# Changing a minibinder against an algal SUMO

The target is the small ubiquitin-related modifier (SUMO) from Chlamydomonadales, a group of green algae. SUMO proteins are attached to other proteins to regulate them. The site lies along a β-strand and the helix beside it, where hydrophobic side chains are bordered by lysines.

Target sequence: MADVKAEAKAEVINITIKTSDGEVAFKIKKSTKMSKVFAAYAQKKGVPEGHYRFVLDGARIGNDVTAAEIGLEDGDSIDAYVEQLGG

Starting binder, 83 residues: NREREERERRRLLEEFLDRAIPLLDKAGADNVIIIDPKGAVFIFFWLNGRTYVFVLDYSGGLTEEIVERQLRIFERRVRRAAQ

The predicted pose of the binder on its target:
Amino acid sequence: MADVKAEAKAEVINITIKTSDGEVAFKIKKSTKMSKVFAAYAQKKGVPEGHYRFVLDGARIGNDVTAAEIGLEDGDSIDAYVEQLGG
Amino acid sequence: NREREERERRRLLEEFLDRAIPLLDKAGADNVIIIDPKGAVFIFFWLNGRTYVFVLDYSGGLTEEIVERQLRIFERRVRRAAQ
């Protein structure tokens, strides 16, 4: 629906990933795969991939989807939870 | 005062990104992800089948001179990655 110009540049959206550690802001393109976003977050935190699970609007986000496919918009927040280890 | 200092830092970070992102676009990088947890900016990009991470540490402060130096380093990294 958006104009070509919107896809080319306005594709960059600002999102936030929220965890118990606080909030981290991301700039991503709507064409970015969420698995890459999650991998970048894990690397920044110094933990293995799979350490966190990510939730948007109460639903767990899969790895094989783009930001556009899950309807992410500028200003949206994703919740991140540490996968439980029994603690 | 703190708000003024944070606003100046944000402006310099934006200047860095406004000049860095076009270099990635020109090189054909994919899956560009920028993270700005306070103290550092992380830029992830995929180019020629590999993932790269560039870090601009500004925890010790940020000046125009640092931005220019970091842009030169970033450009060199992207150029090498594109080869």
């Amino acid at each position: 629906m958006a104009d070509v110009k919107a896809e080319a540049k306005a594709e960059v959206i600002n999102i936030t990933i929220k965890t118990s550690d606080g909030e981290v802001a991301f700039k991503i393109k709507k064409s970015t795969k969420m698995s890459k976003v999650f991998a970048a977050y894990a690397q920044k935190k110094g933990v293995p991939e799979g350490h966190y699970r990510f939730v948007l609007d109460g639903a767990r986000i899969g790895n094989d989807v783009t930001a556009a496919e899950i309807g992410l918009e500028d200003g949206d927040s994703i919740d991140a939870y540490v996968e439980q280890l029994g603690g | 005062n703190r708000e003024r200092e944070e606003r100046e830092r944000r402006r310099l970070l934006e200047e860095f990104l406004d000049r860095a992102i076009p270099l990635l676009d020109k090189a054909g990088a994919d899956n560009v992800i920028i993270i700005d947890p306070k103290g550092a900016v992380f830029i992830f990009f995929w180019l020629n089948g590999r993932t790269y991470v560039f870090v601009l540490d500004y925890s010790g402060g940020l000046t125009e001179e640092i931005v220019e130096r970091q842009l030169r380093i970033f450009e060199r990294r992207v150029r090498r990655a594109a080869q």

None of these binders has been made or assayed, so all structures and binding effects are predictions.

The target's strand runs from E23 to K29 and its helix supplies K36 to K44. The starting binder lays its first strand against this surface, with support from its first helix and second strand. Each variant is built on the best design so far and compared with it.

## Variant 1: I33S

Binder I33, in the first strand, nestles among target F26, I28, T32, K36, V37 and A40. As I read the prediction, I33S is a loss for binding. The variant cannot be placed reliably on the target, so its contacts are unknown. Serine is small and polar, and it probably leaves the hydrophobic groove between strand and helix underfilled. I33 stays.

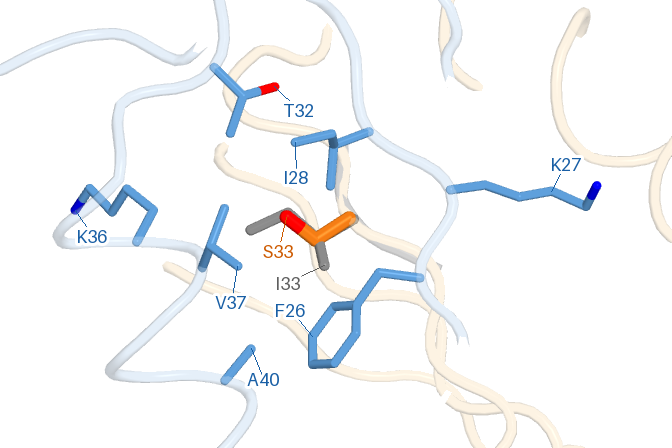
I33S laid onto the earlier design's pose, with the old side chain in gray, the new one in orange and target residues, including F26, I28 and V37, in blue. Only one of the repeated predictions is pictured each time, with dashes for its possible hydrogen bonds; some don't hold up in repeat predictions, and the text doesn't count them.

## Variant 2: V53A

Binder V53, in the third strand, only grazes target Q43. In the model, V53A seems not to matter for binding. A53 has no lasting contact with the target, and binder F44 also loses its contact with Q43. This suggests that Q43 contributes little in this pose. The change is not carried forward.

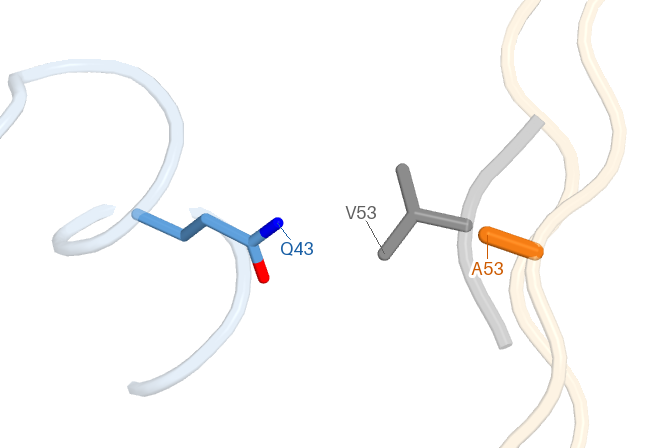
V53A with target Q43.

## Variant 3: D25Y

Binder D25, in the first helix, forms a salt bridge with target K29. With D25Y, predicted binding comes out weaker than for the best design so far. No trustworthy pose emerges. Tyrosine removes the negative charge that pairs with the lysine and adds a bulky ring, and either could be responsible. D25 is retained.

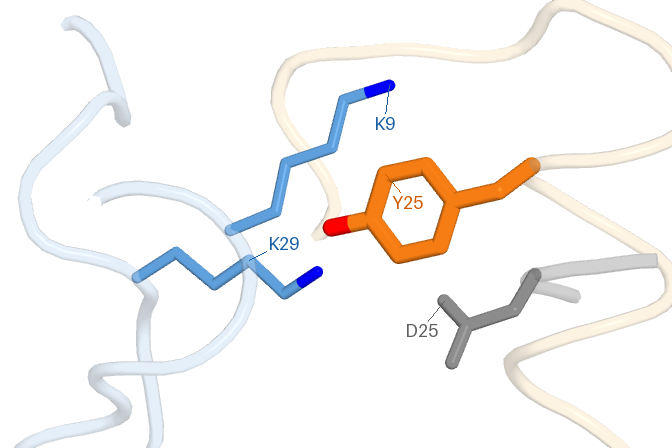
D25Y with target K9 and K29.

## Variant 4: V32Y

Binder V32, in the first strand, lightly brushes target K27, I28, K29 and T32. The model says V32Y weakens the interface. The binder's position becomes uncertain, leaving no contacts to interpret. One possibility is that a large ring does not fit so close to the target's strand. The starting design remains the best so far.

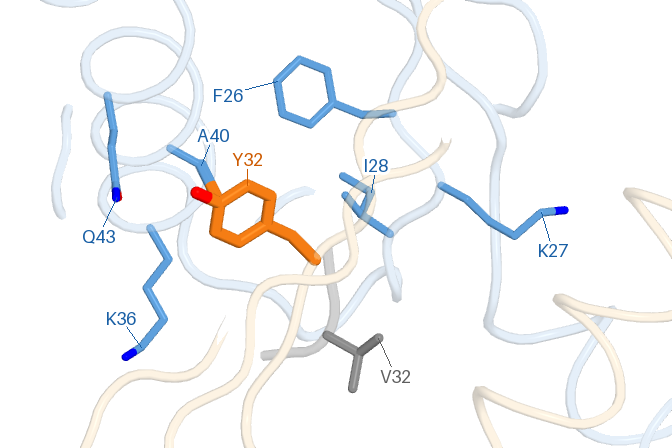
V32Y with target residues including F26, K27, I28 and K36.

## Variant 5: F42G

Binder F42, in the second strand, makes no persistent contact with the target. For F42G, predicted affinity is far higher than for the best design so far.

G42 makes no contact either, but the binder's pose shifts. Binder D30 gains a salt bridge with target K36, and binder V32 settles against target F26 and I28. Binder N31 gives up its hydrogen bond to the backbone of target K33 and its contact with K36, while binder I33 leaves F26.

The first strand appears to slide by about one residue, so that V32 takes over the groove from I33. Removing the ring may make room for this arrangement, although the contacts do not show how. F42G is carried forward.

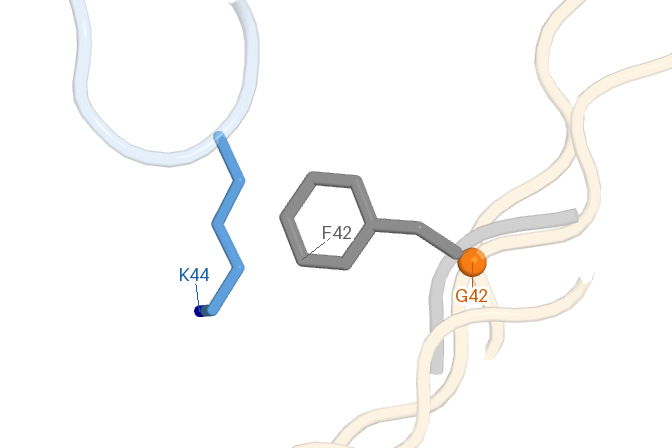
F42G with target K44.

## Variant 6: P22A

Binder P22 sits in the first helix and does not engage the target. My reading is that P22A is a gain for predicted binding. A22 is also out of contact, so the contacts offer no explanation. Proline lacks a backbone NH for helical hydrogen bonding, whereas alanine favors helices, so the change may steady the helix that carries D25. P22A joins F42G in the best design so far.

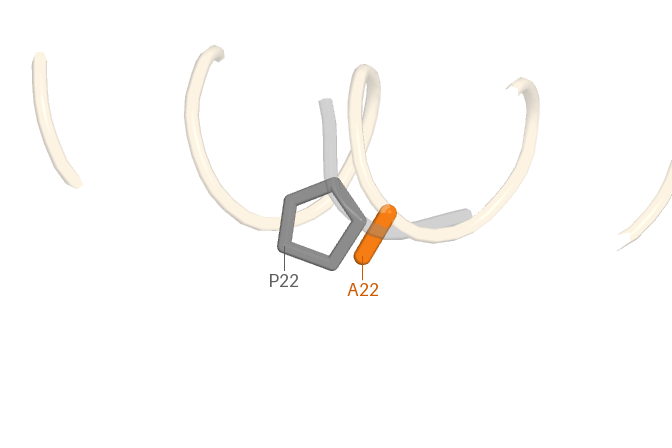
P22A, with no target residue close enough to be drawn.

## Variant 7: D25N

Binder D25 still pairs its charge with target K29 in the shifted pose. D25N seems to hurt predicted binding. N25 reaches K29, but through a hydrogen bond in place of the salt bridge. Asparagine is nearly the same size as aspartate, so the missing charge is the likely cause, which also fits the result with tyrosine. D25 stays.

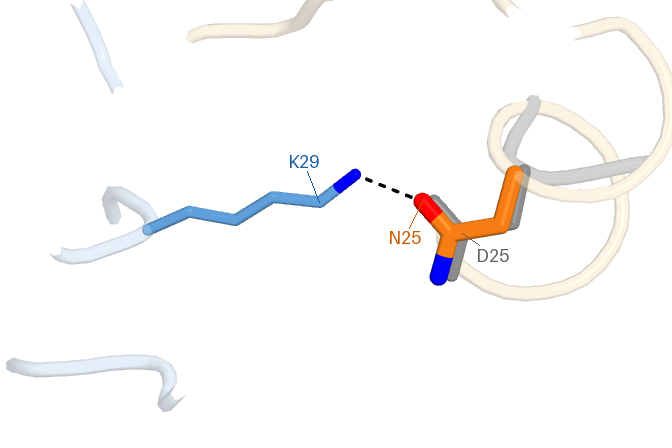
D25N with target K29.

## Variant 8: I34F

Binder I34, in the first strand, now rests against target F26, A40 and K44. With I34F, modelled binding comes out much weaker than for the best design so far. F34 keeps F26 and K44 but loses A40. Both side chains are hydrophobic, so shape probably decides the matter: branched isoleucine may reach into a space beside the helix that a flat, rigid ring cannot. The change is dropped.

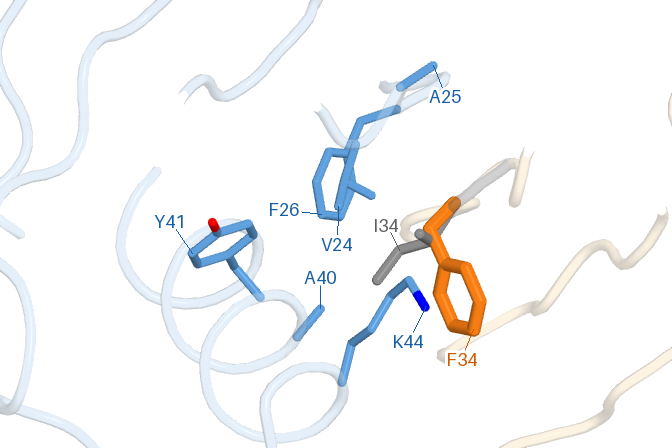
I34F with target residues including F26, A40, Y41 and K44.

## Variant 9: F44A

Binder F44, in the second strand, lies on target A40 and Q43. The model says F44A greatly weakens the interface. A44 holds no contact with the target. Because the Q43 contact disappeared at no evident cost in V53A, the ring's value probably lies in covering A40, and perhaps in supporting the binder's own strands. F44 is retained.

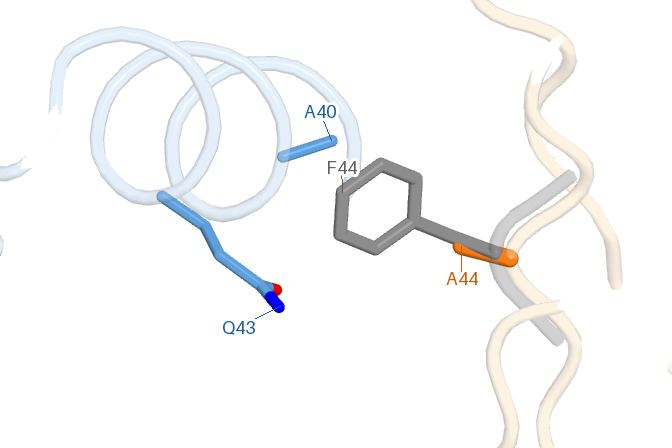
F44A with target A40 and Q43.

## Variant 10: D36F

Binder D36, at the end of the first strand, forms a salt bridge with target K44. Predicted affinity for D36F is far lower than for the best design so far. The model finds no dependable placement for this variant. A plausible reason is that phenylalanine removes a charge pair and puts a bulky nonpolar group next to the lysine's charged tip. D36 stays.

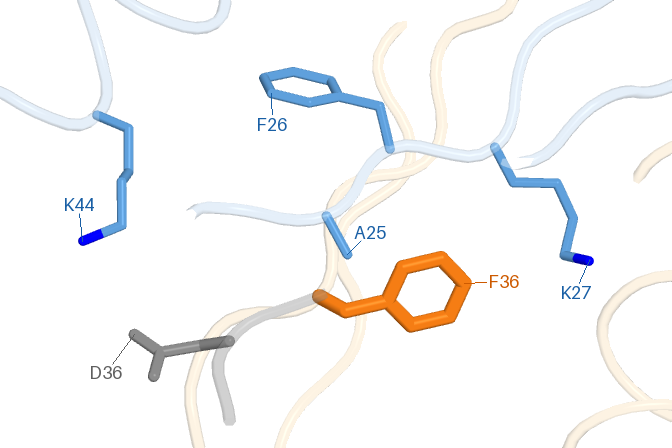
D36F with target A25, F26, K27 and K44.

## Variant 11: V32A

Binder V32 now fills the groove formed by target F26, I28, K36, V37 and A40. I read V32A as a large loss for predicted binding. A32 only skims F26, K27 and I28, and no longer reaches the target's helix. A single methyl group is apparently too short to bridge strand and helix. The change is set aside.

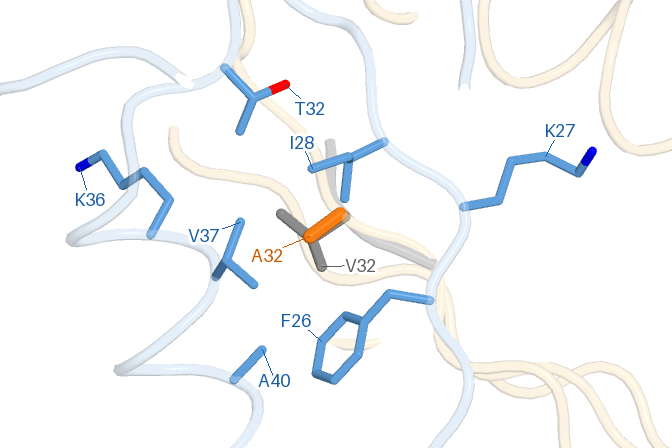
V32A with target residues including F26, I28, K36, V37 and A40.

## Variant 12: N31W

Binder N31, at the start of the first strand, has only glancing contact with target K29 and T32. In the model, N31W seems to help binding. W31 spreads over target V12, K27, I28 and K29. Lysines have long nonpolar stems, and together with V12 these likely offer a shelf that suits a broad indole ring. N31W is carried forward alongside F42G and P22A.

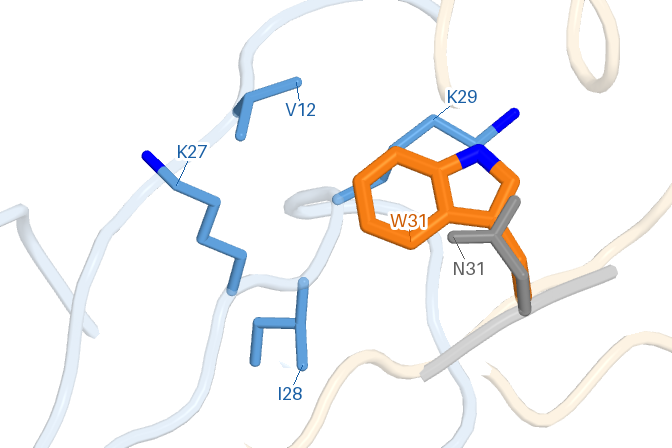
N31W with target V12, K27, I28 and K29.

## Variant 13: I33V

Binder I33 now forms a backbone-to-backbone hydrogen bond with target K27. With I33V, predicted binding comes out about equal to that of the best design so far. V33 keeps the hydrogen bond and also leans on K27, while binder L17 loses its contact with that lysine.

Valine, like isoleucine, favors strands and probably preserves the backbone pairing. The earlier I33S tested a different role, since this position then occupied the groove. I33 remains in place.

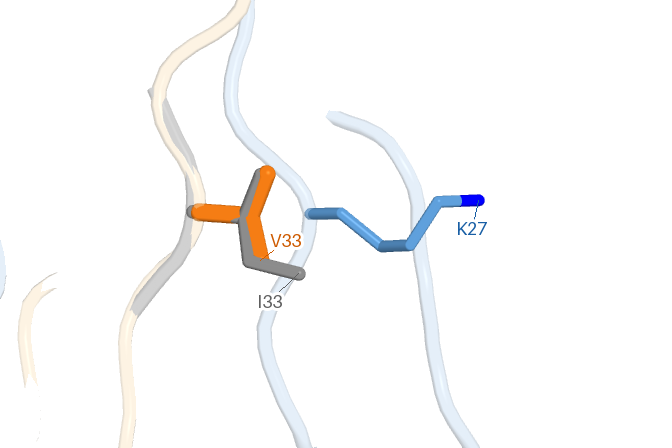
I33V with target K27.

## Variant 14: V32F

In the best design so far, binder V32 contacts target F26, I28, K36 and V37. The model says V32F weakens the interface severely. F32 touches I28, K36 and A40 but misses F26 and V37, and binder F44 loses target Q43.

The ring seems too large to seat in the groove. Alanine also fares badly here, as does tyrosine in the earlier pose, which suggests a narrow size preference around valine. V32 stays.

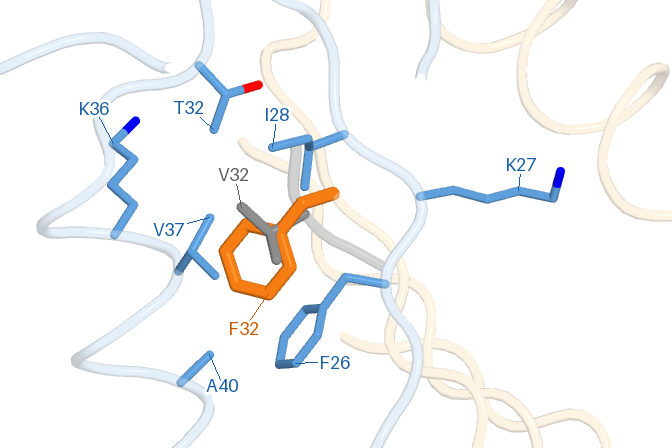
V32F with target residues including F26, I28, K36, V37 and A40.

## Variant 15: T51M

Binder T51, in the third strand, has no sustained contact with the target. Predicted affinity for T51M is similar to that of the best design so far. The longer methionine just reaches target Q43, and such a light touch at the rim probably buries too little surface to matter. The change is not adopted.

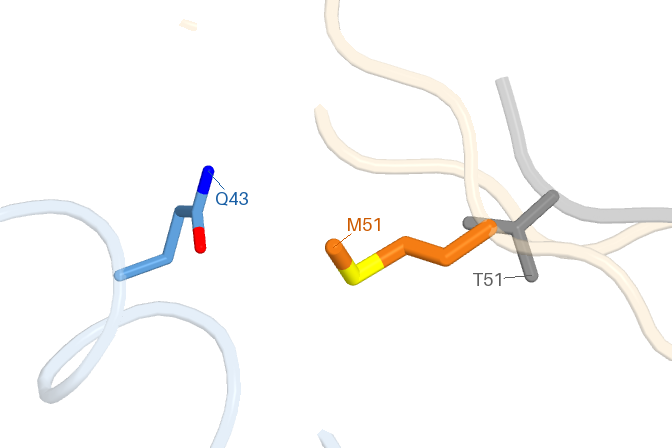
T51M with target Q43.

## Variant 16: E14R

Binder E14, in the first helix, forms a salt bridge with target K27. To my eye, E14R makes no real difference to predicted binding. R14 has no stable target contact, and binder L17 also comes away from K27.

Even reversing the charge is tolerated, perhaps because this pair is exposed to solvent and K27 is engaged by other parts of the binder. A salt bridge in a model is not necessarily an important one. E14 is retained.

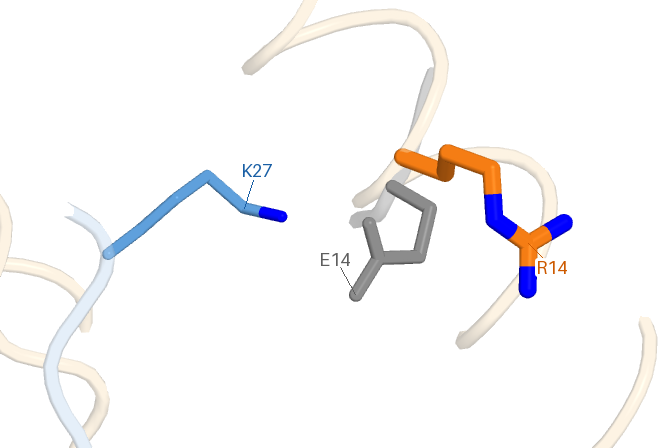
E14R with target K27.

## Variant 17: N1S

Binder N1 lies in the loop at the start of the chain and does not contact the target. N1S seems to have no bearing on predicted binding. S1 is equally uninvolved, as expected when one small polar residue replaces another away from the site. The best design so far is unchanged.

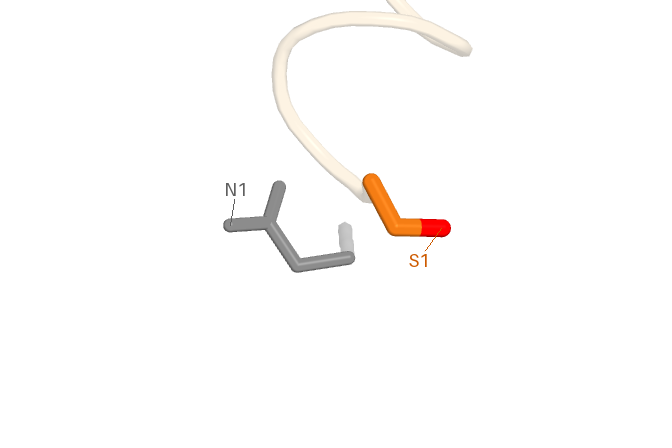
N1S, with no target residue close enough to be drawn.

## Variant 18: I73E

Binder I73, in the second helix, makes no contact with the target. With I73E, computed binding comes out level with the best design so far. E73 also stays clear of the target, and its negative charge is probably too distant to benefit from the lysines at the site. The change is not carried forward.

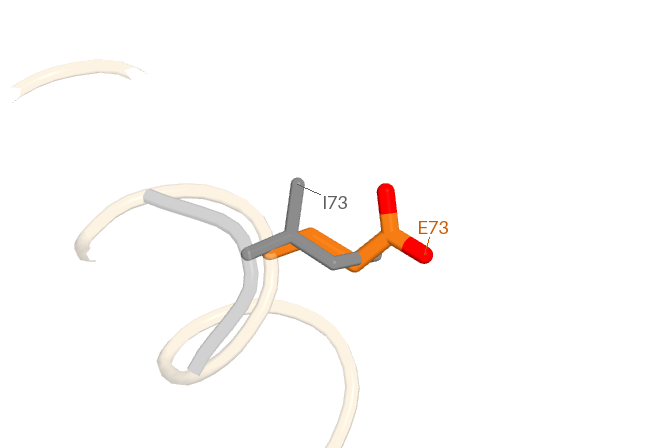
I73E, with no target residue close enough to be drawn.

## The final design

The best design overall carries P22A, N31W and F42G. It is predicted to bind far better than the starting design, and its interface is modelled with confidence.

Final sequence: NREREERERRRLLEEFLDRAIALLDKAGADWVIIIDPKGAVGIFFWLNGRTYVFVLDYSGGLTEEIVERQLRIFERRVRRAAQ

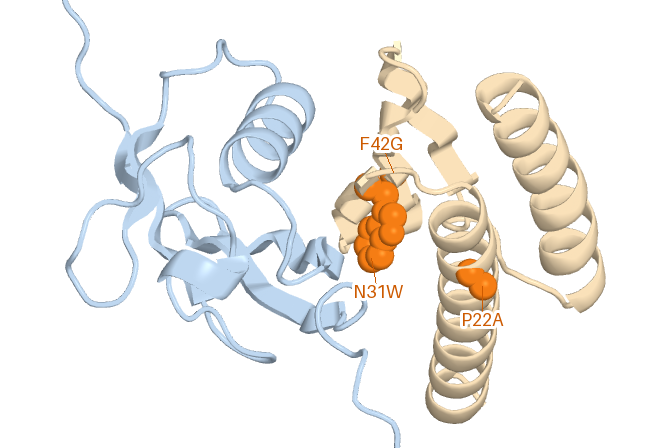
The whole final complex, with the target in pale blue, the binder in pale orange and the side chains that differ from the start as orange spheres.

## What this target wants from a binder

The predictions favor a binder strand paired with the edge of the target's strand, here through backbone hydrogen bonds from binder I33 to target K27 and from binder I35 to target A25. Binder position 33 accepts isoleucine or valine. The side chains facing the groove should be branched and aliphatic: valine at 32 against target F26, I28 and V37, and isoleucine at 34 against target F26, A40 and K44.

Aromatic rings are favored on the flanks. Binder W31 covers target V12 and the stems of K27 and K29, while binder F44 covers target A40. Binder W46 rests on target K36, though it is never varied. Aspartates at binder positions 25 and 36 are favored as partners for target K29 and K44, whereas the pairing of binder E14 with target K27 appears dispensable.

Positions without target contacts can also matter. The predictions prefer glycine to phenylalanine at binder position 42, where the change comes with a shifted pose, and alanine to proline at 22. They argue against rings in the groove, alanine at 32 or 44, and removing the charge at 25 or 36.